# A Nanobody at the Surface of a Bacterial Virulence Factor Domain

The target was a bacterial virulence factor domain-containing protein: MAHYQVLYWDDIPTQVKAWDEFDEAKVQLDPVFMERVDARAQKEGKIDSASYLGAFKWSDPQEREGEADDVADELKLELEAKYL

The starting binder was a 126-residue nanobody: QVQLVESGGGLVQPGGSLRLSCAASGSTSSVSVRGWYRQAPGKQRELVAHITNYGSAYYADSVKGRFTISRDNAKNTVYLQMNSLKPEDTAVYYCNEMYLEDSGPGSTNPVIEESWGQGTQVTVSS

The two are predicted to dock like this:
Amino acid sequence: MAHYQVLYWDDIPTQVKAWDEFDEAKVQLDPVFMERVDARAQKEGKIDSASYLGAFKWSDPQEREGEADDVADELKLELEAKYL
Amino acid sequence: QVQLVESGGGLVQPGGSLRLSCAASGSTSSVSVRGWYRQAPGKQRELVAHITNYGSAYYADSVKGRFTISRDNAKNTVYLQMNSLKPEDTAVYYCNEMYLEDSGPGSTNPVIEESWGQGTQVTVSS
Repeated sequence: MAHYQVLYWDDIPTQVKAWDEFDEAKVQLDPVFMERVDARAQKEGKIDSASYLGAFKWSDPQEREGEADDVADELKLELEAKYL
Repeated sequence: QVQLVESGGGLVQPGGSLRLSCAASGSTSSVSVRGWYRQAPGKQRELVAHITNYGSAYYADSVKGRFTISRDNAKNTVYLQMNSLKPEDTAVYYCNEMYLEDSGPGSTNPVIEESWGQGTQVTVSS
């Protein structure tokens, strides 16, 4: 059983972190997601460092069966399939 | 903590060019903004330009069209190419990085951290 969180910039997912009792894993989503973040930040005027970085939030922790590494990779593939 | 080392400052005549470098050492966050601020005597420090990890750049109005910020990720180095320099550009130029620190399992609001270089003097004078 692992826990996981997704890092969003507003509603755009960018990373997954997952952990269990012994291990922690973090994976970056496909680079297109950060390209979308930067494009939207420009459009919305969130271009100073504090406004840009301040829009990042981790989701509430959730649980999933599996080890931290596998859960992180699985979530990455699911999010990419949903939004790519 | 990220350590930042600037280089490339100096004395130049009006209309001249300089290229500043900012190399980072230590752990690099996947989400960061690095850039240049400057401070002239008697003035507040102001943003000059910054660039995200993914190459999106922003410029202060006073330098648009004259300065170009760029990034070499292999060297973990950000550059500021300064062309058509004016006496008003005279200042100490500071490299800055703001980045998201991993605050560990369960935290929902990332901590924003900030690192500064020691500064490099740019003087534009006849």

The site combined helices bearing the target's Met34, Asp38, Tyr52 and Leu53 with strands bearing its Gln5, Lys17, Trp19, Phe56 and Trp58. The binder's CDR2 loop lay mainly against the helices, while CDR1 and the long CDR3 reached both regions. Numbering is sequential along each chain and follows no antibody scheme.

All structures and binding outcomes here were predictions, with no experimental measurement behind them. Each variant was compared with the baseline, the best design up to that point.

## 1. V31L+D102S

With V31L+D102S included, the binder was predicted to underperform the baseline. In CDR1, Leu31 still rested on the target's Phe56. In CDR3, Ser102 kept only a hydrogen bond to the target's Lys26, where aspartate had formed salt bridges with Lys17 and Lys26. Lost charge pairing was a plausible cause, although the bulkier leucine may have contributed. Neither mutation was kept.

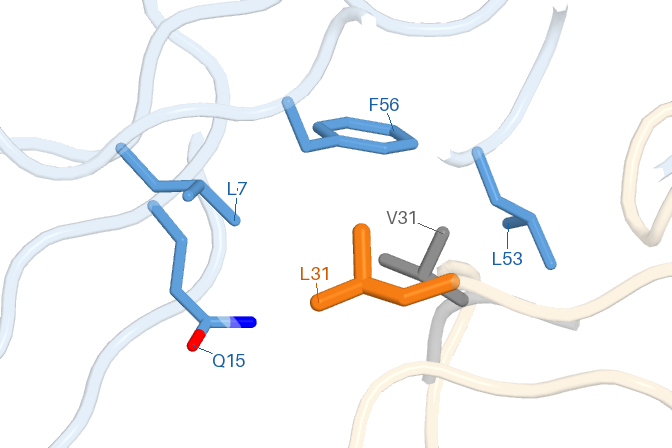
V31L is shown with the old side chain in gray, the new one in orange, and the target's Leu7, Gln15, Leu53 and Phe56 in blue. Throughout, dashed lines are the polar contacts of just the one model drawn; only those that persist from model to model count as bonds in the text.

## 2. S30Q+Y54T

After S30Q+Y54T, modelled binding moved neither up nor down appreciably, and the baseline stood. Gln30 in CDR1 lost serine's hydrogen bond to the target's Gln15. Thr54 in CDR2 stayed against the target's Met34 and hydrogen-bonded to Asp38 in place of Gln28. The binder's Asp102 also lost its salt bridge to the target's Lys17. The new bond may have offset these losses, or they may have mattered little.

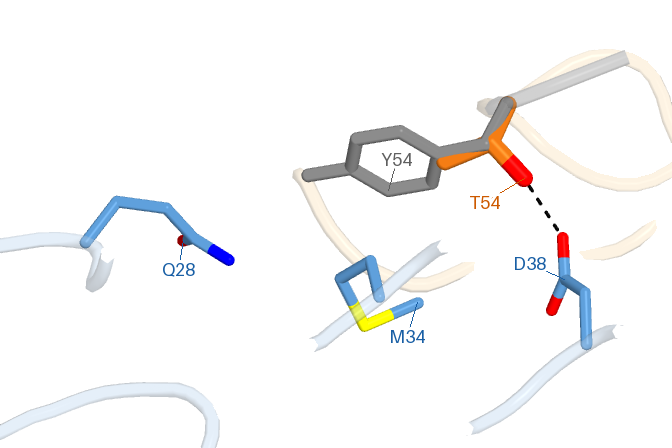
Y54T is shown beside the target's Gln28, Met34 and Asp38.

## 3. Y54L+N109F

For Y54L+N109F, predicted binding was steady, and the pair was set aside. Leu54 gave up the hydrogen bond to the target's Gln28 and lay against Met34 and Glu35. In CDR3, Phe109 leaned on the target's Lys57, which asparagine had only grazed, and the binder's Thr108 joined it. The added contact brought no evident net benefit.

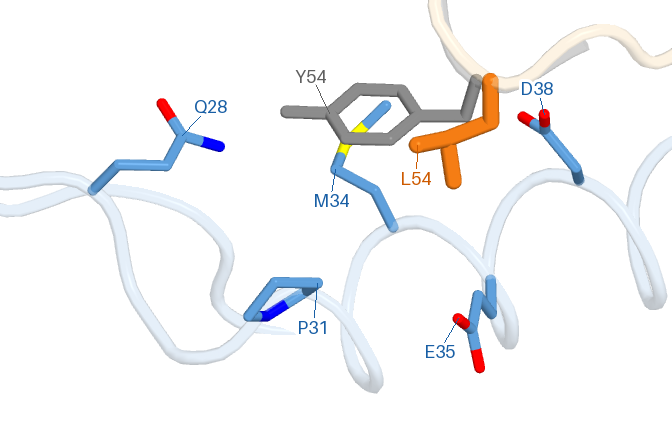
Y54L is shown among the target's Gln28, Pro31, Met34, Glu35 and Asp38.

## 4. Y54A+S107T

With Y54A+S107T, binding was expected to increase, and this variant became the baseline. Ala54 still touched the target's Met34, without tyrosine's hydrogen bond to Gln28. Thr107 in CDR3 preserved serine's backbone hydrogen bond to the target's Gln5. No new contact explained the gain. A small side chain may have fitted the helix more easily, or branched threonine may have steadied the loop, but neither mutation was tested alone.

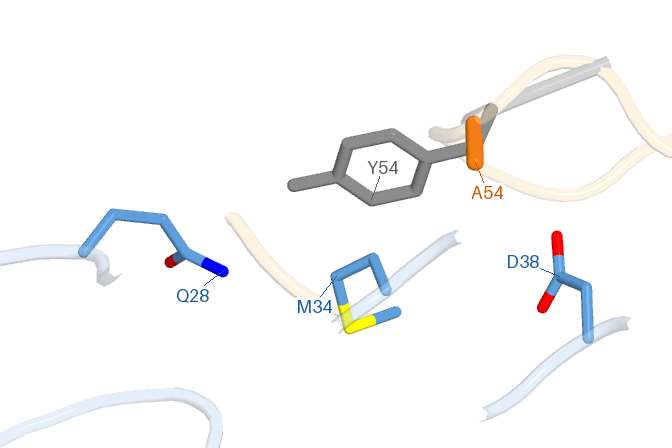
Y54A is shown facing the target's Gln28, Met34 and Asp38.

## 5. Y58K+G106R

The Y58K+G106R mutant was predicted to bind less avidly than the baseline and was dropped. Lys58 in CDR2 still met the target's Ile47. Arg106 in CDR3 kept the backbone hydrogen bond to the target's Gln5 and added contact with Pro61. Lysine may have covered the nonpolar isoleucine less well than an aromatic ring, or the loop may have needed glycine's conformational freedom.

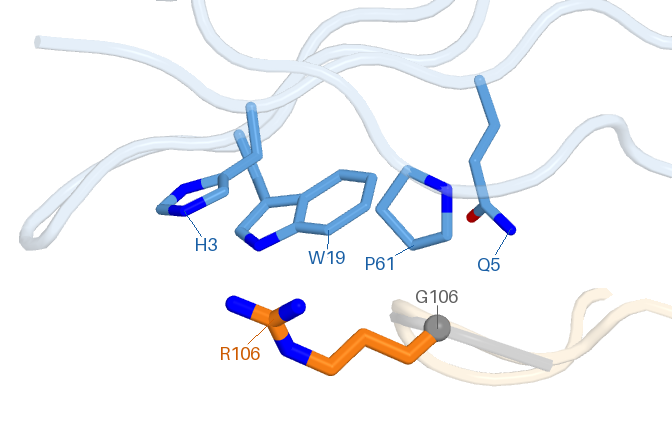
G106R is shown near the target's His3, Gln5, Trp19 and Pro61.

## 6. Y99T

In the model, the Y99T variant engaged the target far less strongly than the baseline did, and it was discarded. Tyr99 in CDR3 had only brushed the target's Leu53, and threonine made no lasting contact. Elsewhere, the binder's Val33 lost touch with the target's Ser49, while the binder's Asp102 gained contact with the target's Lys17. These shifts hardly explained so large a loss, which suggested that tyrosine supported the loop's own shape.

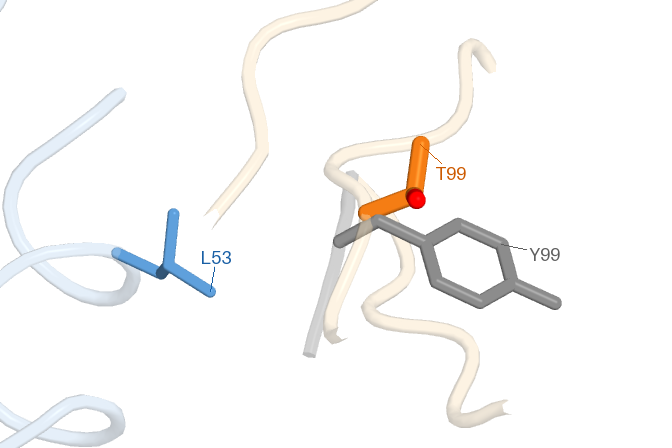
Y99T is shown with the target's Leu53.

## 7. S56N+S103Y

With S56N+S103Y in place, the binder was predicted to fall far short of the baseline, so neither mutation was retained. Ser56 in CDR2 had hydrogen-bonded to the target's Asp38, and the longer asparagine bonded to that residue's backbone instead. In CDR3, Ser103 had made a backbone hydrogen bond to the target's Lys17, whereas tyrosine found no stable partner. Either disturbance of a short polar contact could have been responsible.

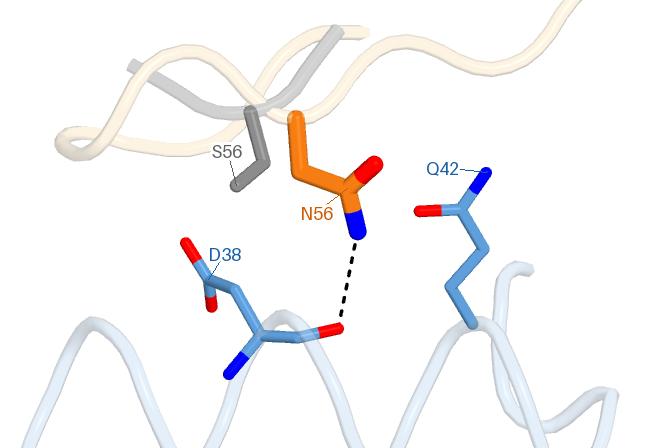
S56N is shown beside the target's Asp38 and Gln42.

## 8. V31N+G106Y

After V31N+G106Y, computed binding moved sharply downward, and the baseline stood. Asn31 remained against the target's Phe56, but neighboring binder residue Ser30 lost its hydrogen bond to the target's Gln15. Tyr106 kept the backbone bond to the target's Gln5 and reached Trp19 and Pro61. Burying a polar amide where valine had met an aromatic ring was probably costly, though replacing glycine may also have hurt.

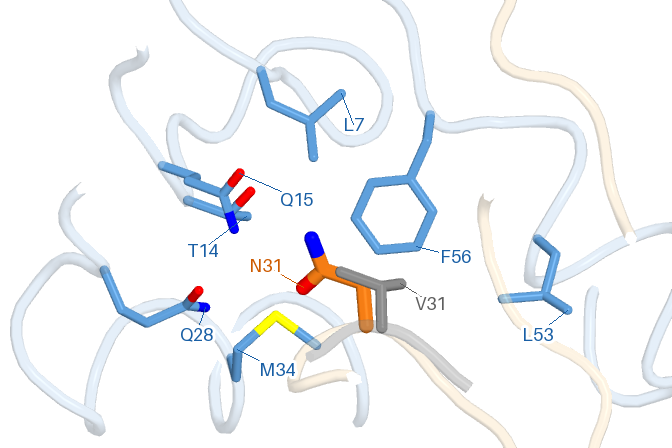
V31N is shown among target residues including Leu7, Gln15, Leu53 and Phe56.

## 9. L100F

For L100F, predicted binding was much lower, and leucine was retained. Leu100 in CDR3 had spanned the target's Leu53 and Phe56; phenylalanine kept Phe56 but exchanged Leu53 for Leu7. Farther along, the binder's Pro110 lost the target's Lys57 and Trp58, while the binder's Pro105 met the target's Glu24. The larger ring apparently displaced the loop, suggesting that shape mattered here as well as hydrophobicity.

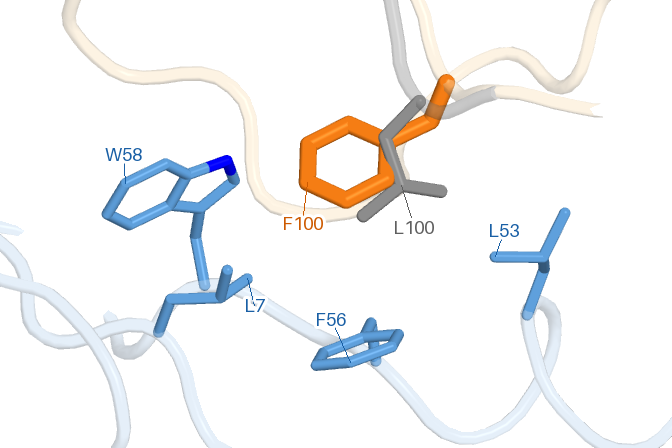
L100F is shown with the target's Leu7, Leu53, Phe56 and Trp58.

## 10. N109R

With N109R, binding was expected to stay about level, and the mutation was not adopted. Asn109 had scarcely reached the target's Lys57, and arginine placed a like charge near it. Two flexible side chains screened by water may repel only weakly. Together with the phenylalanine variant, this suggested a permissive position.

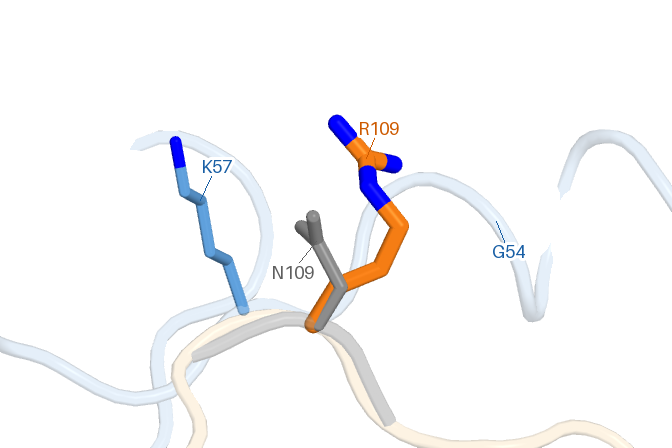
N109R is shown near the target's Gly54 and Lys57.

## 11. P105I

The P105I mutant was predicted to bind much as the baseline did and was not carried forward. Isoleucine rested on the target's Trp19, just as proline had. Either nonpolar side chain could apparently cover the indole, so proline's rigid ring did not seem essential at this point in CDR3.

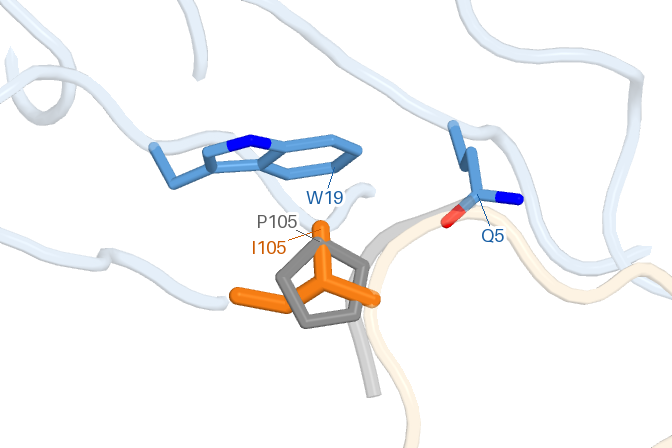
P105I is shown beside the target's Gln5 and Trp19.

## 12. S56D+P105L

As modelled, the S56D+P105L variant engaged the target less strongly than the baseline did, and it was dropped. Asp56 replaced serine's hydrogen bond to the target's Asp38 with a close approach of two negative charges. Leu105 extended beyond the target's Trp19 to Lys17 and Glu24, while the binder's Gly104 lost its backbone bond to that lysine. Since position 105 had tolerated isoleucine, repulsion at position 56 was the likelier cause, though it was not isolated.

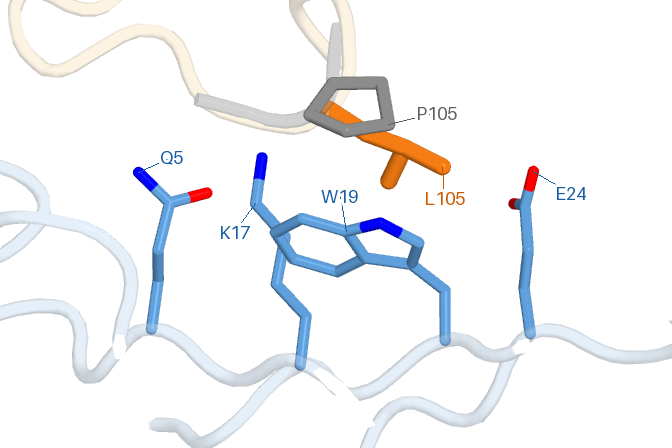
P105L is shown among the target's Gln5, Lys17, Trp19 and Glu24.

## 13. E101A+P105D

With E101A+P105D included, the binder was predicted to outbind the baseline, and both mutations were carried forward. Asp105 kept proline's contact with the target's Trp19 and added a salt bridge to Lys17, despite lying near Glu24. The binder's Gly104 lost its backbone bond to that lysine, and its Asp102 no longer sat close to that glutamate.

Neither glutamate nor alanine at binder position 101 touched the target consistently. The new salt bridge was an attractive explanation, but removing an acid from the loop may also have helped.

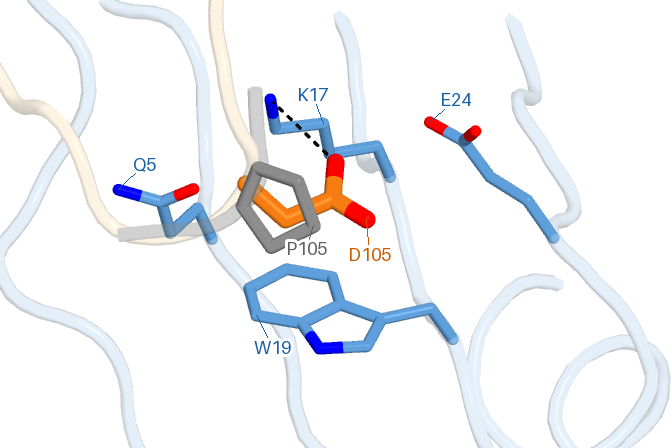
P105D is shown with the target's Gln5, Lys17, Trp19 and Glu24.

## 14. I112P

After I112P, modelled binding moved downward, so isoleucine stayed. Both residues, late in CDR3, touched the target's Leu53, but with the mutation the binder's Pro110 lost contact with the target's Lys57. Proline restricts the backbone and lacks an amide hydrogen, and it may have distorted this stretch.

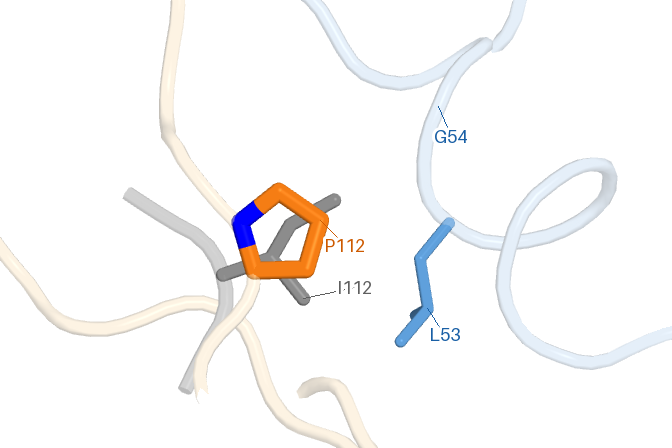
I112P is shown beside the target's Leu53 and Gly54.

## 15. R34M

For R34M, predicted binding was higher, and the variant became the baseline. Neither arginine nor methionine at this CDR1 position made sustained contact with the target. The only gain was the return of an earlier contact, between the binder's Ala54 and the target's own Met34. The effect was therefore probably indirect, perhaps because a neutral side chain seated the binder's loops better.

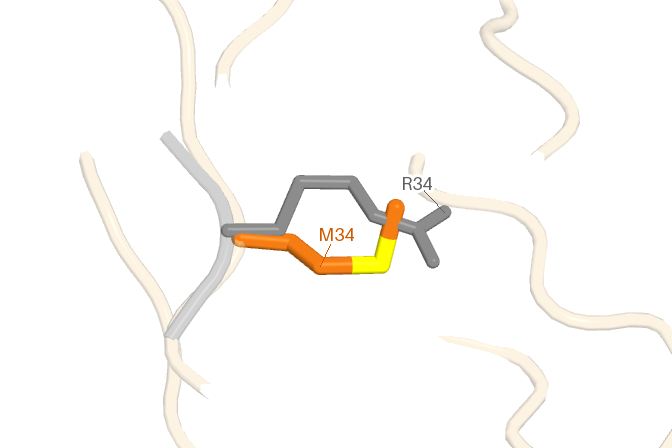
R34M is shown with no target residue close enough to be drawn.

## 16. V31F+L100R

With V31F+L100R, binding was expected to decrease greatly, and the pair was rejected. The binder's Val31 and Leu100 had both lain against the target's Phe56. The variant could not be placed reliably on the target, so its contacts were unknown. Crowding by phenylalanine and an arginine charge in a nonpolar patch were both plausible causes.

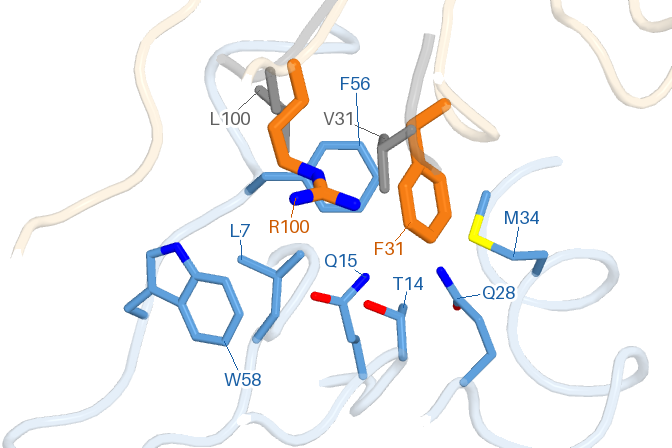
V31F+L100R is shown with target residues including Leu7, Met34, Phe56 and Trp58.

## 17. Y99I+S103Y

The Y99I+S103Y mutant was predicted to bind less avidly than the baseline and was not kept. Ile99, like tyrosine, only skimmed the target's Leu53, and Tyr103 lost serine's faint contacts with the target's Lys17 and Trp58. The binder's Met98 parted from that leucine, although its Asp102 gained a salt bridge to that lysine. The result fitted a structural role for Tyr99, but S103Y could have shared the blame.

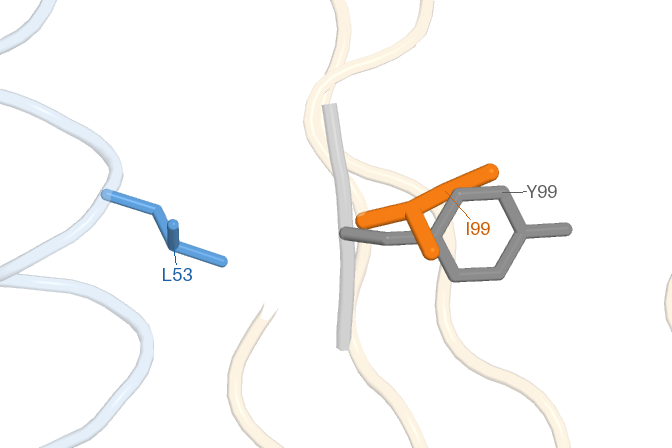
Y99I is shown near the target's Leu53.

## The resulting design and what the target favored

The best design carried R34M+Y54A+E101A+P105D+S107T: QVQLVESGGGLVQPGGSLRLSCAASGSTSSVSVMGWYRQAPGKQRELVAHITNAGSAYYADSVKGRFTISRDNAKNTVYLQMNSLKPEDTAVYYCNEMYLADSGDGTTNPVIEESWGQGTQVTVSS

It was predicted to bind far better than the starting nanobody, and its interface was modelled with confidence.

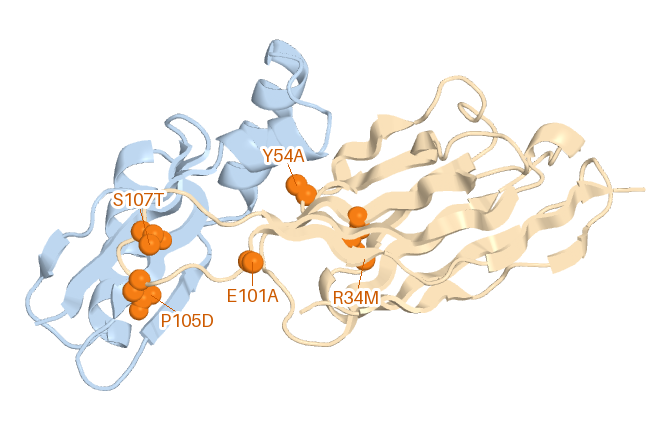
The whole final complex is shown with the target in pale blue, the binder in pale orange, and the side chains that differ from the start as orange spheres.

The predictions favored a closely fitted nonpolar center, with the binder's Val31, Val33, Met98, Leu100, Pro110 and Ile112 covering the patch around the target's Leu53 and Phe56. In CDR2, the small hydroxyl residues Thr52 and Ser56 bonded to the target's Asp38, His50 and Tyr58 held the region around its Ile47, and alanine sufficed at position 54.

Along the strands, the favored binder offered acids at positions 102 and 105 to the target's Lys26 and Lys17, and backbone hydrogen bonds from positions 106 to 108 to its Gln5 and Trp58. Behind these contacts, the predictions preferred methionine to arginine at binder position 34 and favored keeping Tyr99.

They argued against an aromatic ring at binder position 100 and proline at 112. Less certainly, because the mutations came in pairs, they disfavored larger or polar residues at 31, arginine at 100, an amide or acid at 56, lysine at 58, and bulky replacements for Ser103 or Gly106.